Student: The target is MLP-like protein 328 (MLP328) from Arabidopsis thaliana.

Target sequence: MATSGTYVTEVPLKGSAEKHYKRWRSENHLFPDAIGHHIQGVTIHDGEWDSHGAIKIWNYTCDGKPEVFKERREIDDENMAVTFRGLEGHVMEQLKVYDVIFQFIQKSPDDIICKITMIWEKQNDDMPEPSNYMKFVKSLAADMDDHVLKA

Starting nanobody sequence: AVQLQASGGGFVQPGGSLRLSCAASGFTFSDYAMGWFRQAPGKEREFVSAISWSGDSTYYADSVKGRFTISRDNSKNTVYLQMNSLRAEDTATYYCAADEWYTYSTPKEYDYWGQGTQVTVSS

Folding the sequences together gives this model.
Amino acid sequence: MATSGTYVTEVPLKGSAEKHYKRWRSENHLFPDAIGHHIQGVTIHDGEWDSHGAIKIWNYTCDGKPEVFKERREIDDENMAVTFRGLEGHVMEQLKVYDVIFQFIQKSPDDIICKITMIWEKQNDDMPEPSNYMKFVKSLAADMDDHVLKA
Amino acid sequence: AVQLQASGGGFVQPGGSLRLSCAASGFTFSDYAMGWFRQAPGKEREFVSAISWSGDSTYYADSVKGRFTISRDNSKNTVYLQMNSLRAEDTATYYCAADEWYTYSTPKEYDYWGQGTQVTVSS
Repeated sequence: MATSGTYVTEVPLKGSAEKHYKRWRSENHLFPDAIGHHIQGVTIHDGEWDSHGAIKIWNYTCDGKPEVFKERREIDDENMAVTFRGLEGHVMEQLKVYDVIFQFIQKSPDDIICKITMIWEKQNDDMPEPSNYMKFVKSLAADMDDHVLKA
Repeated sequence: AVQLQASGGGFVQPGGSLRLSCAASGFTFSDYAMGWFRQAPGKEREFVSAISWSGDSTYYADSVKGRFTISRDNSKNTVYLQMNSLRAEDTATYYCAADEWYTYSTPKEYDYWGQGTQVTVSS
């Protein structure tokens, strides 16, 4: 019966937390080449690729459906965390709050985790919880892993 | 087949302690987050605590924070809930659940659920 909530998962990754963080923080233009099955395009609406407060538009496929998402990002270099705050898109038809935080944490010299926190609120009680979007963003982090290490 | 078997419930006086265990089988336990939920008669099921697959992150409902401790032993495929300073309001059936991710502020549909163990706190 919840109309709002917070989901959390941790994705094990290999290599450097700093390199993974840089990919999500500053290098979203590399996503279509790396994980093009999930992400078909990323474009800048306002700001630059590496700017705090930049607005970017994502074209992606979730559950076999092409969707569009517009977000403003917040950058937290001290914690190696980037927050994507939902502004517009297919997901915002279901949710009036949709914020996703990706934080990269070095556990050992070659082992890191990506902690994904999703803060959400439904548009109304009839909308489904966003479990499919949580599964989607978890898969993005997992699938990007090979493309950071090999580059 | 997936099974989650909760145990360790019982009767205890207010201020007492109990330790619940939940033994898991039928899936790769170390890939899953674990949660504890509880339901008192006539009330909805509510979140108690959750722990990440690695054990590095733990979460608690405000009503139990500071009194309950979740832990896991991936070598034994078991999650635990240490319940201290128990109160009458903690009386409920306690359920363990598993999913590849978890929530700590609202219920969600977890992939797997146990049958539960009864905790009764009364003087």

Tutor: All the structures and binding effects discussed here are predicted, not measured.

Student: What does W101Q do in the binder's CDR3 loop?

Tutor: W101 has no contacts to go by, because the starting nanobody cannot be placed reliably on the target. The mutation makes no difference in the prediction, and both designs fare poorly. The glutamine version has no dependable placement either, so the start remains the parent sequence, the one that receives further mutations.

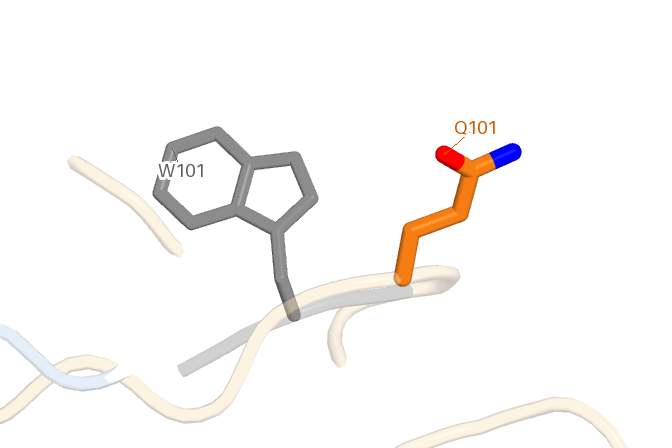
W101Q is shown with the old binder laid onto the new pose, the old side chain gray and the new one orange; target residues, blue in close-ups, are too distant to appear. Only one of the repeated predictions is pictured each time, with dashes for its possible hydrogen bonds; some don't hold up in repeat predictions, and the text doesn't count them.

Student: What about its neighbour, with Y102V?

Tutor: Y102 likewise has no assignable partner. This mutation is predicted to improve binding greatly, and it enters the parent sequence. V102 rests against target V8, and their backbones form a hydrogen bond. V8 lies in a strand, and valine, branched at its beta carbon, favors an extended backbone, so it may help CDR3 pair with that strand.

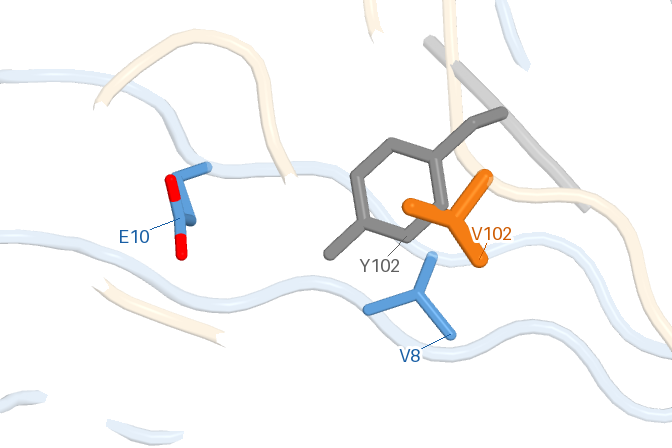
Y102V is shown with target V8 and E10.

Student: Suppose W101Y, V102I and Y104W come together in CDR3.

Tutor: In the parent sequence, W101 lies against target Y7 and T9 on the strand and the helical residues S131, M134, K135 and K138. Binder V102 and Y104 touch target V8 and T6, respectively, and pair with their backbones. The design comes out far behind in the prediction and is dropped. It no longer has a reliable position on the target. Tyrosine may cover too little of the surface that tryptophan spans, but any of the three mutations could be responsible.

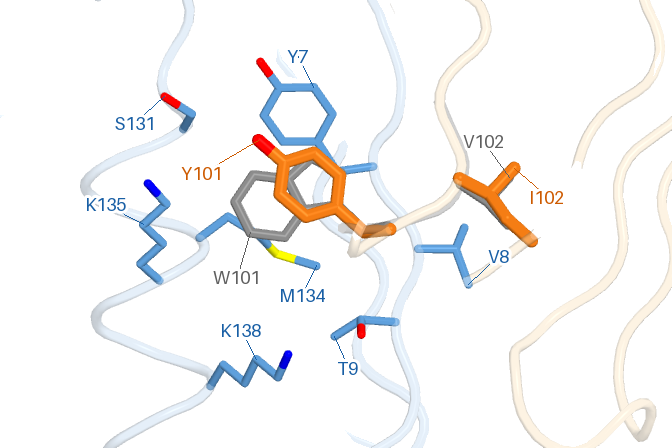
W101Y and V102I are shown with target Y7, V8, T9, S131, M134, K135 and K138.

Student: And V102I paired with E109D?

Tutor: V102 has its packing and backbone bond with target V8, while E109, later in CDR3, has no consistent partner. The pair is predicted to impair binding, so the parent sequence stands. I102 keeps the backbone bond but loses the packing, and D109 engages nothing steadily. The lost packing may matter, though the two mutations are not separated.

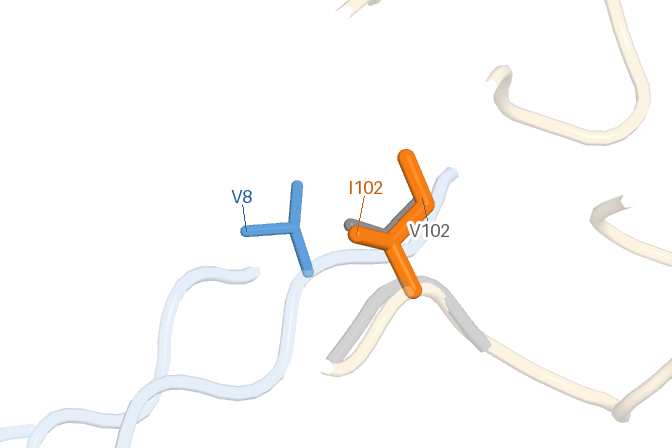
V102I is shown beside target V8.

Student: How do Y104F and S105G fare?

Tutor: In CDR3, Y104 touches target T6 and bonds to its backbone, and S105 sits against target G5. These mutations are predicted to be advantageous, and both are kept. F104 preserves the contacts with T6, so they do not need the tyrosine hydroxyl. G105 only grazes target S4 and G5. Glycine might let the loop turn more easily, but the contacts do not explain the gain or assign it to either mutation.

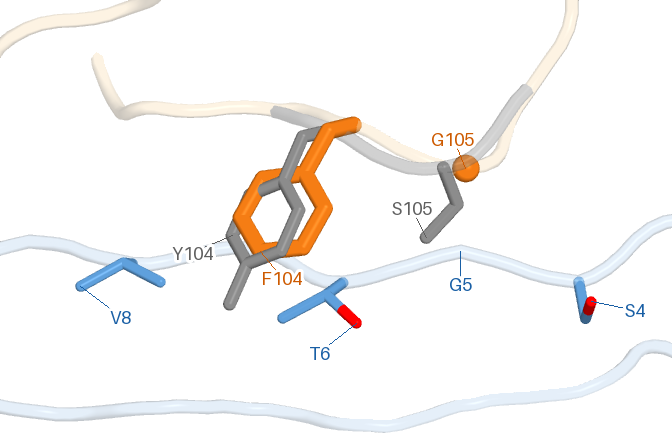
Y104F and S105G are shown with target S4, G5, T6 and V8.

Student: What happens with D31E and G35A in CDR1, plus V102I and T103R in CDR3?

Tutor: D31 and G35 make no lasting contact, V102 pairs with target V8, and T103 leans on target Y7. This design comes out ahead in the prediction, and all four mutations join the parent sequence. R103 still lies against Y7, adds a hydrogen bond to it and forms a salt bridge with target E129, which binder T106 now touches too. I102 retains the backbone bond, while E31 and A35 stay uninvolved. A long, positive side chain reaching an acidic loop residue is a plausible reason, although arginine cannot take sole credit.

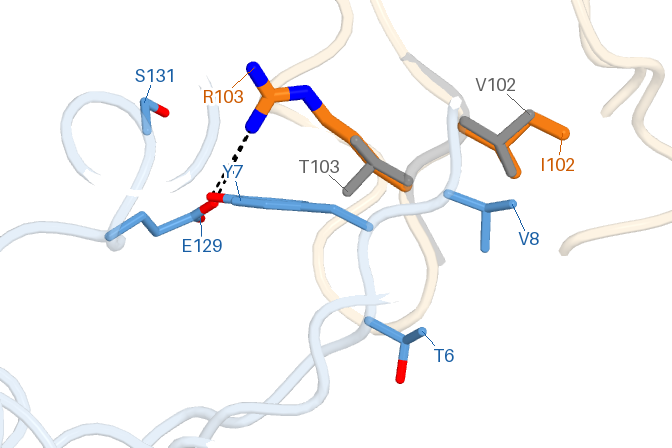
T103R and V102I are shown with target T6, Y7, V8, E129 and S131.

Student: What about S54N in CDR2 with E109Y in CDR3?

Tutor: S54 hydrogen-bonds to target E10 through both backbone and side chain, and E109 now sits near the similarly charged target E129. The combination is predicted to be severely damaging and is discarded. N54 merely brushes target E10 and I113. Binder W53 loses its packing on E10, and binder D56 moves away from E10 and loses its salt bridge to target K107. Y109 does settle against E129, and binder T106 and K108 reach target A2 and M1. The disrupted CDR2 contacts probably outweigh those gains, though neither mutation is tested alone.

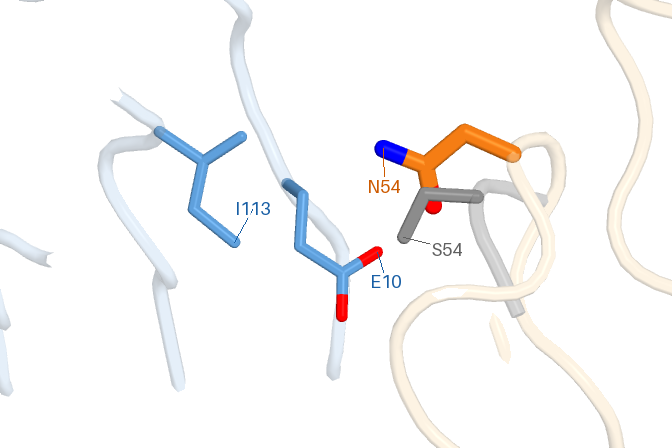
S54N is shown with target E10 and I113.

Student: And A35G in CDR1 with F104L and T106S in CDR3?

Tutor: A35 has no regular partner, F104 pairs with target T6, and T106 touches target W120 and E129, hydrogen-bonding to the latter. The set is predicted to be tolerated, with no clear gain, so it is not adopted. L104 holds the T6 contacts, and S106 keeps the hydrogen bond without the packing. Binder S57 replaces Y59 in bonding to target K115, I102 touches target V8, and R103 bonds to target S131. These small gains and losses may cancel.

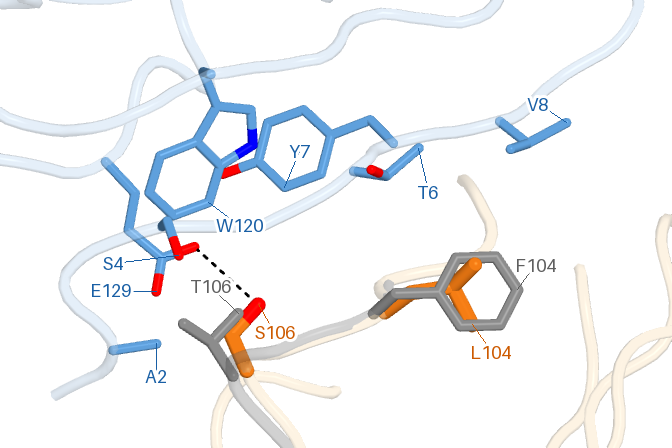
T106S and F104L are shown with target A2, S4, T6, Y7, V8, W120 and E129.

Student: What does reversing a CDR3 charge with K108D do?

Tutor: K108 has no persistent contact with the target. The mutation is predicted to improve binding slightly and is carried forward. D108 has no such contact either, while binder W101 loses its packing on target T9 and binder T106 its hydrogen bond to E129. The contacts do not account for this small gain.

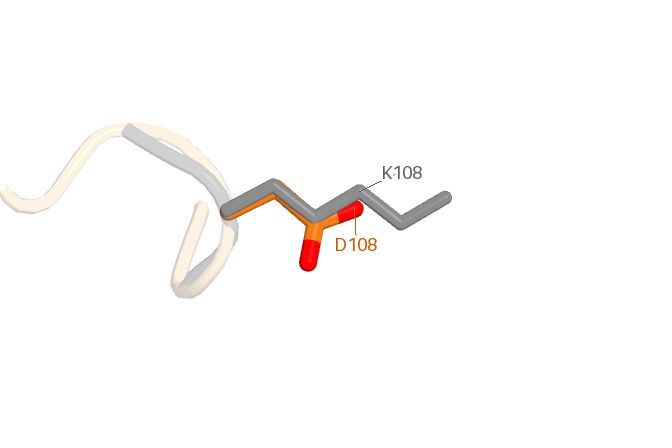
K108D is shown with no target residue near enough to draw.

Student: How does F104L behave by itself?

Tutor: Here F104 touches target T6 and V8 and bonds to the T6 backbone. The design comes out about level in the prediction, so phenylalanine stays. L104 keeps the T6 contacts but not the one with V8. In CDR2, W53 gains packing on target I113, and S54 and S57 gain hydrogen bonds to target E10 and K115, respectively. Backbone pairing at position 104 seems to matter more than an aromatic ring.

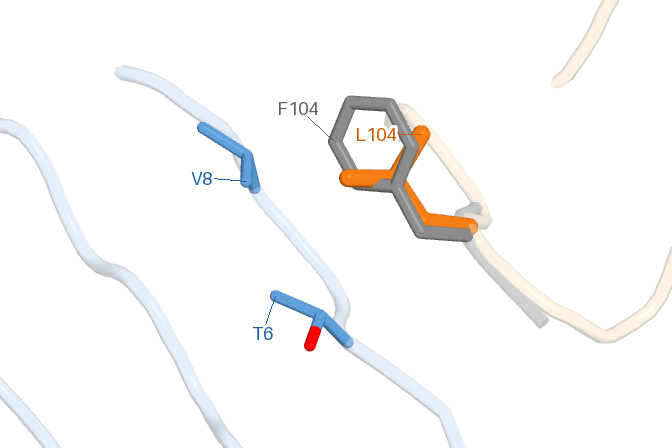
F104L is shown with target T6 and V8.

Student: What about S30D in CDR1 and S57T in CDR2?

Tutor: S30 engages nothing steadily, and S57 hydrogen-bonds to target E10. The pair comes out slightly ahead in the prediction and becomes part of the parent sequence. T57 bonds to E10 through its backbone as well as its side chain, while D30 finds no partner. Threonine retains the hydroxyl and may steady the local backbone, though D30 could also contribute.

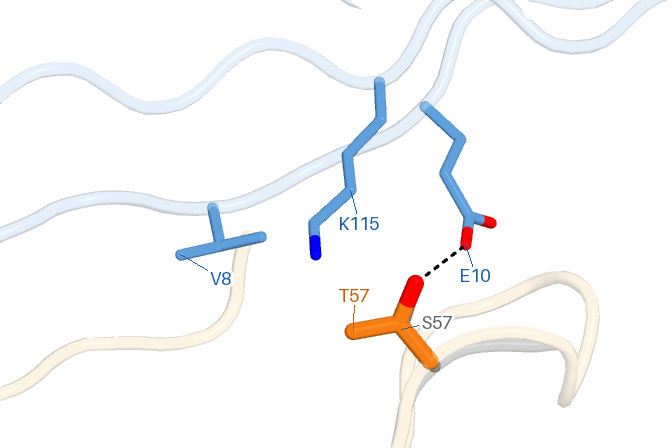
S57T is shown with target V8, E10 and K115.

Student: Suppose the CDR1 reversions D30S and A35G accompany P107L in CDR3.

Tutor: None of the three old residues holds a contact with the target. Together the mutations are predicted to be damaging, and they are not kept. The new residues also lack steady partners, although binder I102 and E109 gain packing on target V8 and E129. Contacts leave the loss unexplained. Proline may help shape CDR3, but that is only an inference.

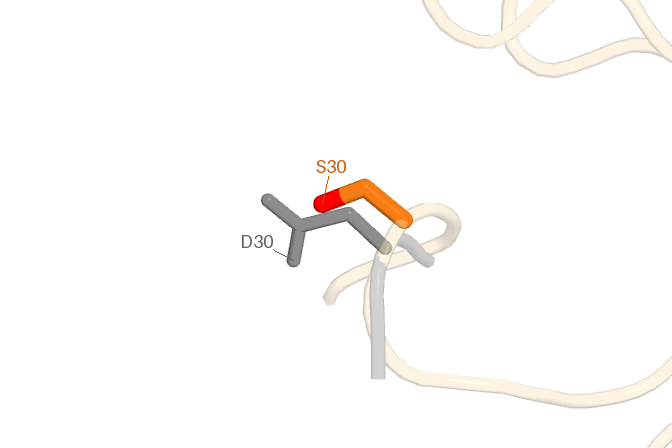
D30S is shown with no target residue within drawing range.

Student: What does T106W do?

Tutor: T106, in CDR3, nestles against target W120 and E129. Tryptophan there is predicted to impair binding, so threonine stays. W106 instead lies against target M1 and A2 and hydrogen-bonds to the A2 backbone, while binder E100 gains a salt bridge to target K135. The large ring probably does not fit the original site, and the likely mobile N-terminus may be a poor substitute.

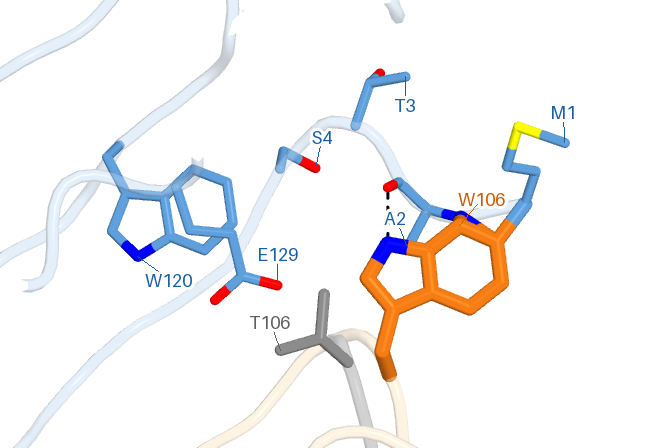
T106W is shown with target M1, A2, T3, S4, W120 and E129.

Student: And F104L on the current parent sequence?

Tutor: F104 has its packing and backbone bond with target T6. Leucine is again predicted to be tolerated without a clear benefit, and the parent sequence is unchanged. L104 makes the same contacts, while binder I102 touches target V8, R103 bonds to target Y7, and T106 reaches target A2. Either hydrophobic side chain apparently supports the strand pairing.

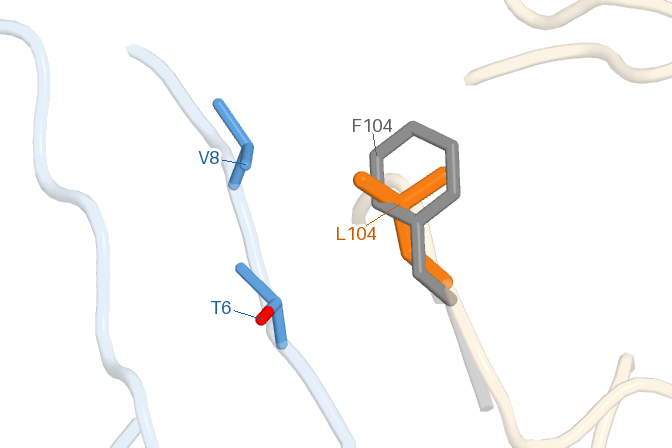
F104L is shown beside target T6 and V8.

Student: Which design is best overall?

Tutor: The current parent sequence, which comes out far ahead of the start in the prediction and has a confidently modelled interface. It carries S30D, D31E, G35A, S57T, Y102I (by way of valine), T103R, Y104F, S105G and K108D.

Final sequence: AVQLQASGGGFVQPGGSLRLSCAASGFTFDEYAMAWFRQAPGKEREFVSAISWSGDTTYYADSVKGRFTISRDNSKNTVYLQMNSLRAEDTATYYCAADEWIRFGTPDEYDYWGQGTQVTVSS

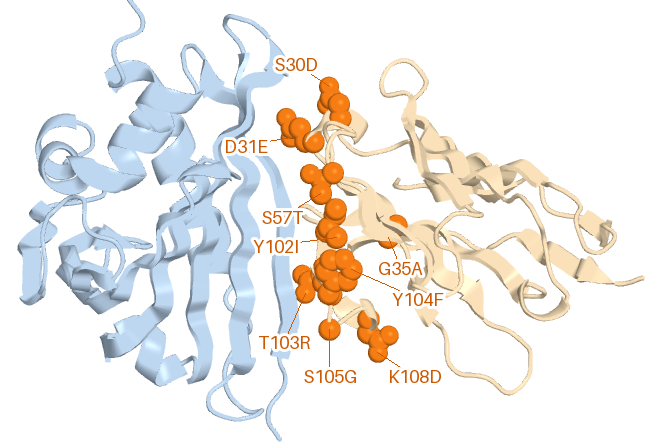
The whole final complex is shown with the target pale blue, the binder pale orange and the side chains that differ from the start as orange spheres.

Student: So what does this target want from a binder?

Tutor: The predictions favor a CDR3 that pairs with the target strand, backbone to backbone, through binder positions 102 and 104 opposite V8 and T6. Position 102 suits a beta-branched residue: valine in place of tyrosine gives the clearest single gain, while isoleucine appears only in combinations, with mixed results. Position 104 accepts phenylalanine or leucine. Around that pairing, the favored binder has a broad W101 spanning target Y7 and the helix, a positive R103 reaching target E129, and a small T106 beside target W120.

In CDR2, the predictions favor small hydroxyl residues, S52, S54 and T57, around target E10. Binder W53 covers target P12 and I113, D56 pairs with target K107, and Y59 touches target V8. They argue against tyrosine at 102 and tryptophan at 106. They also suggest caution in replacing binder W101, S54 or P107, although those losses come from combined mutations.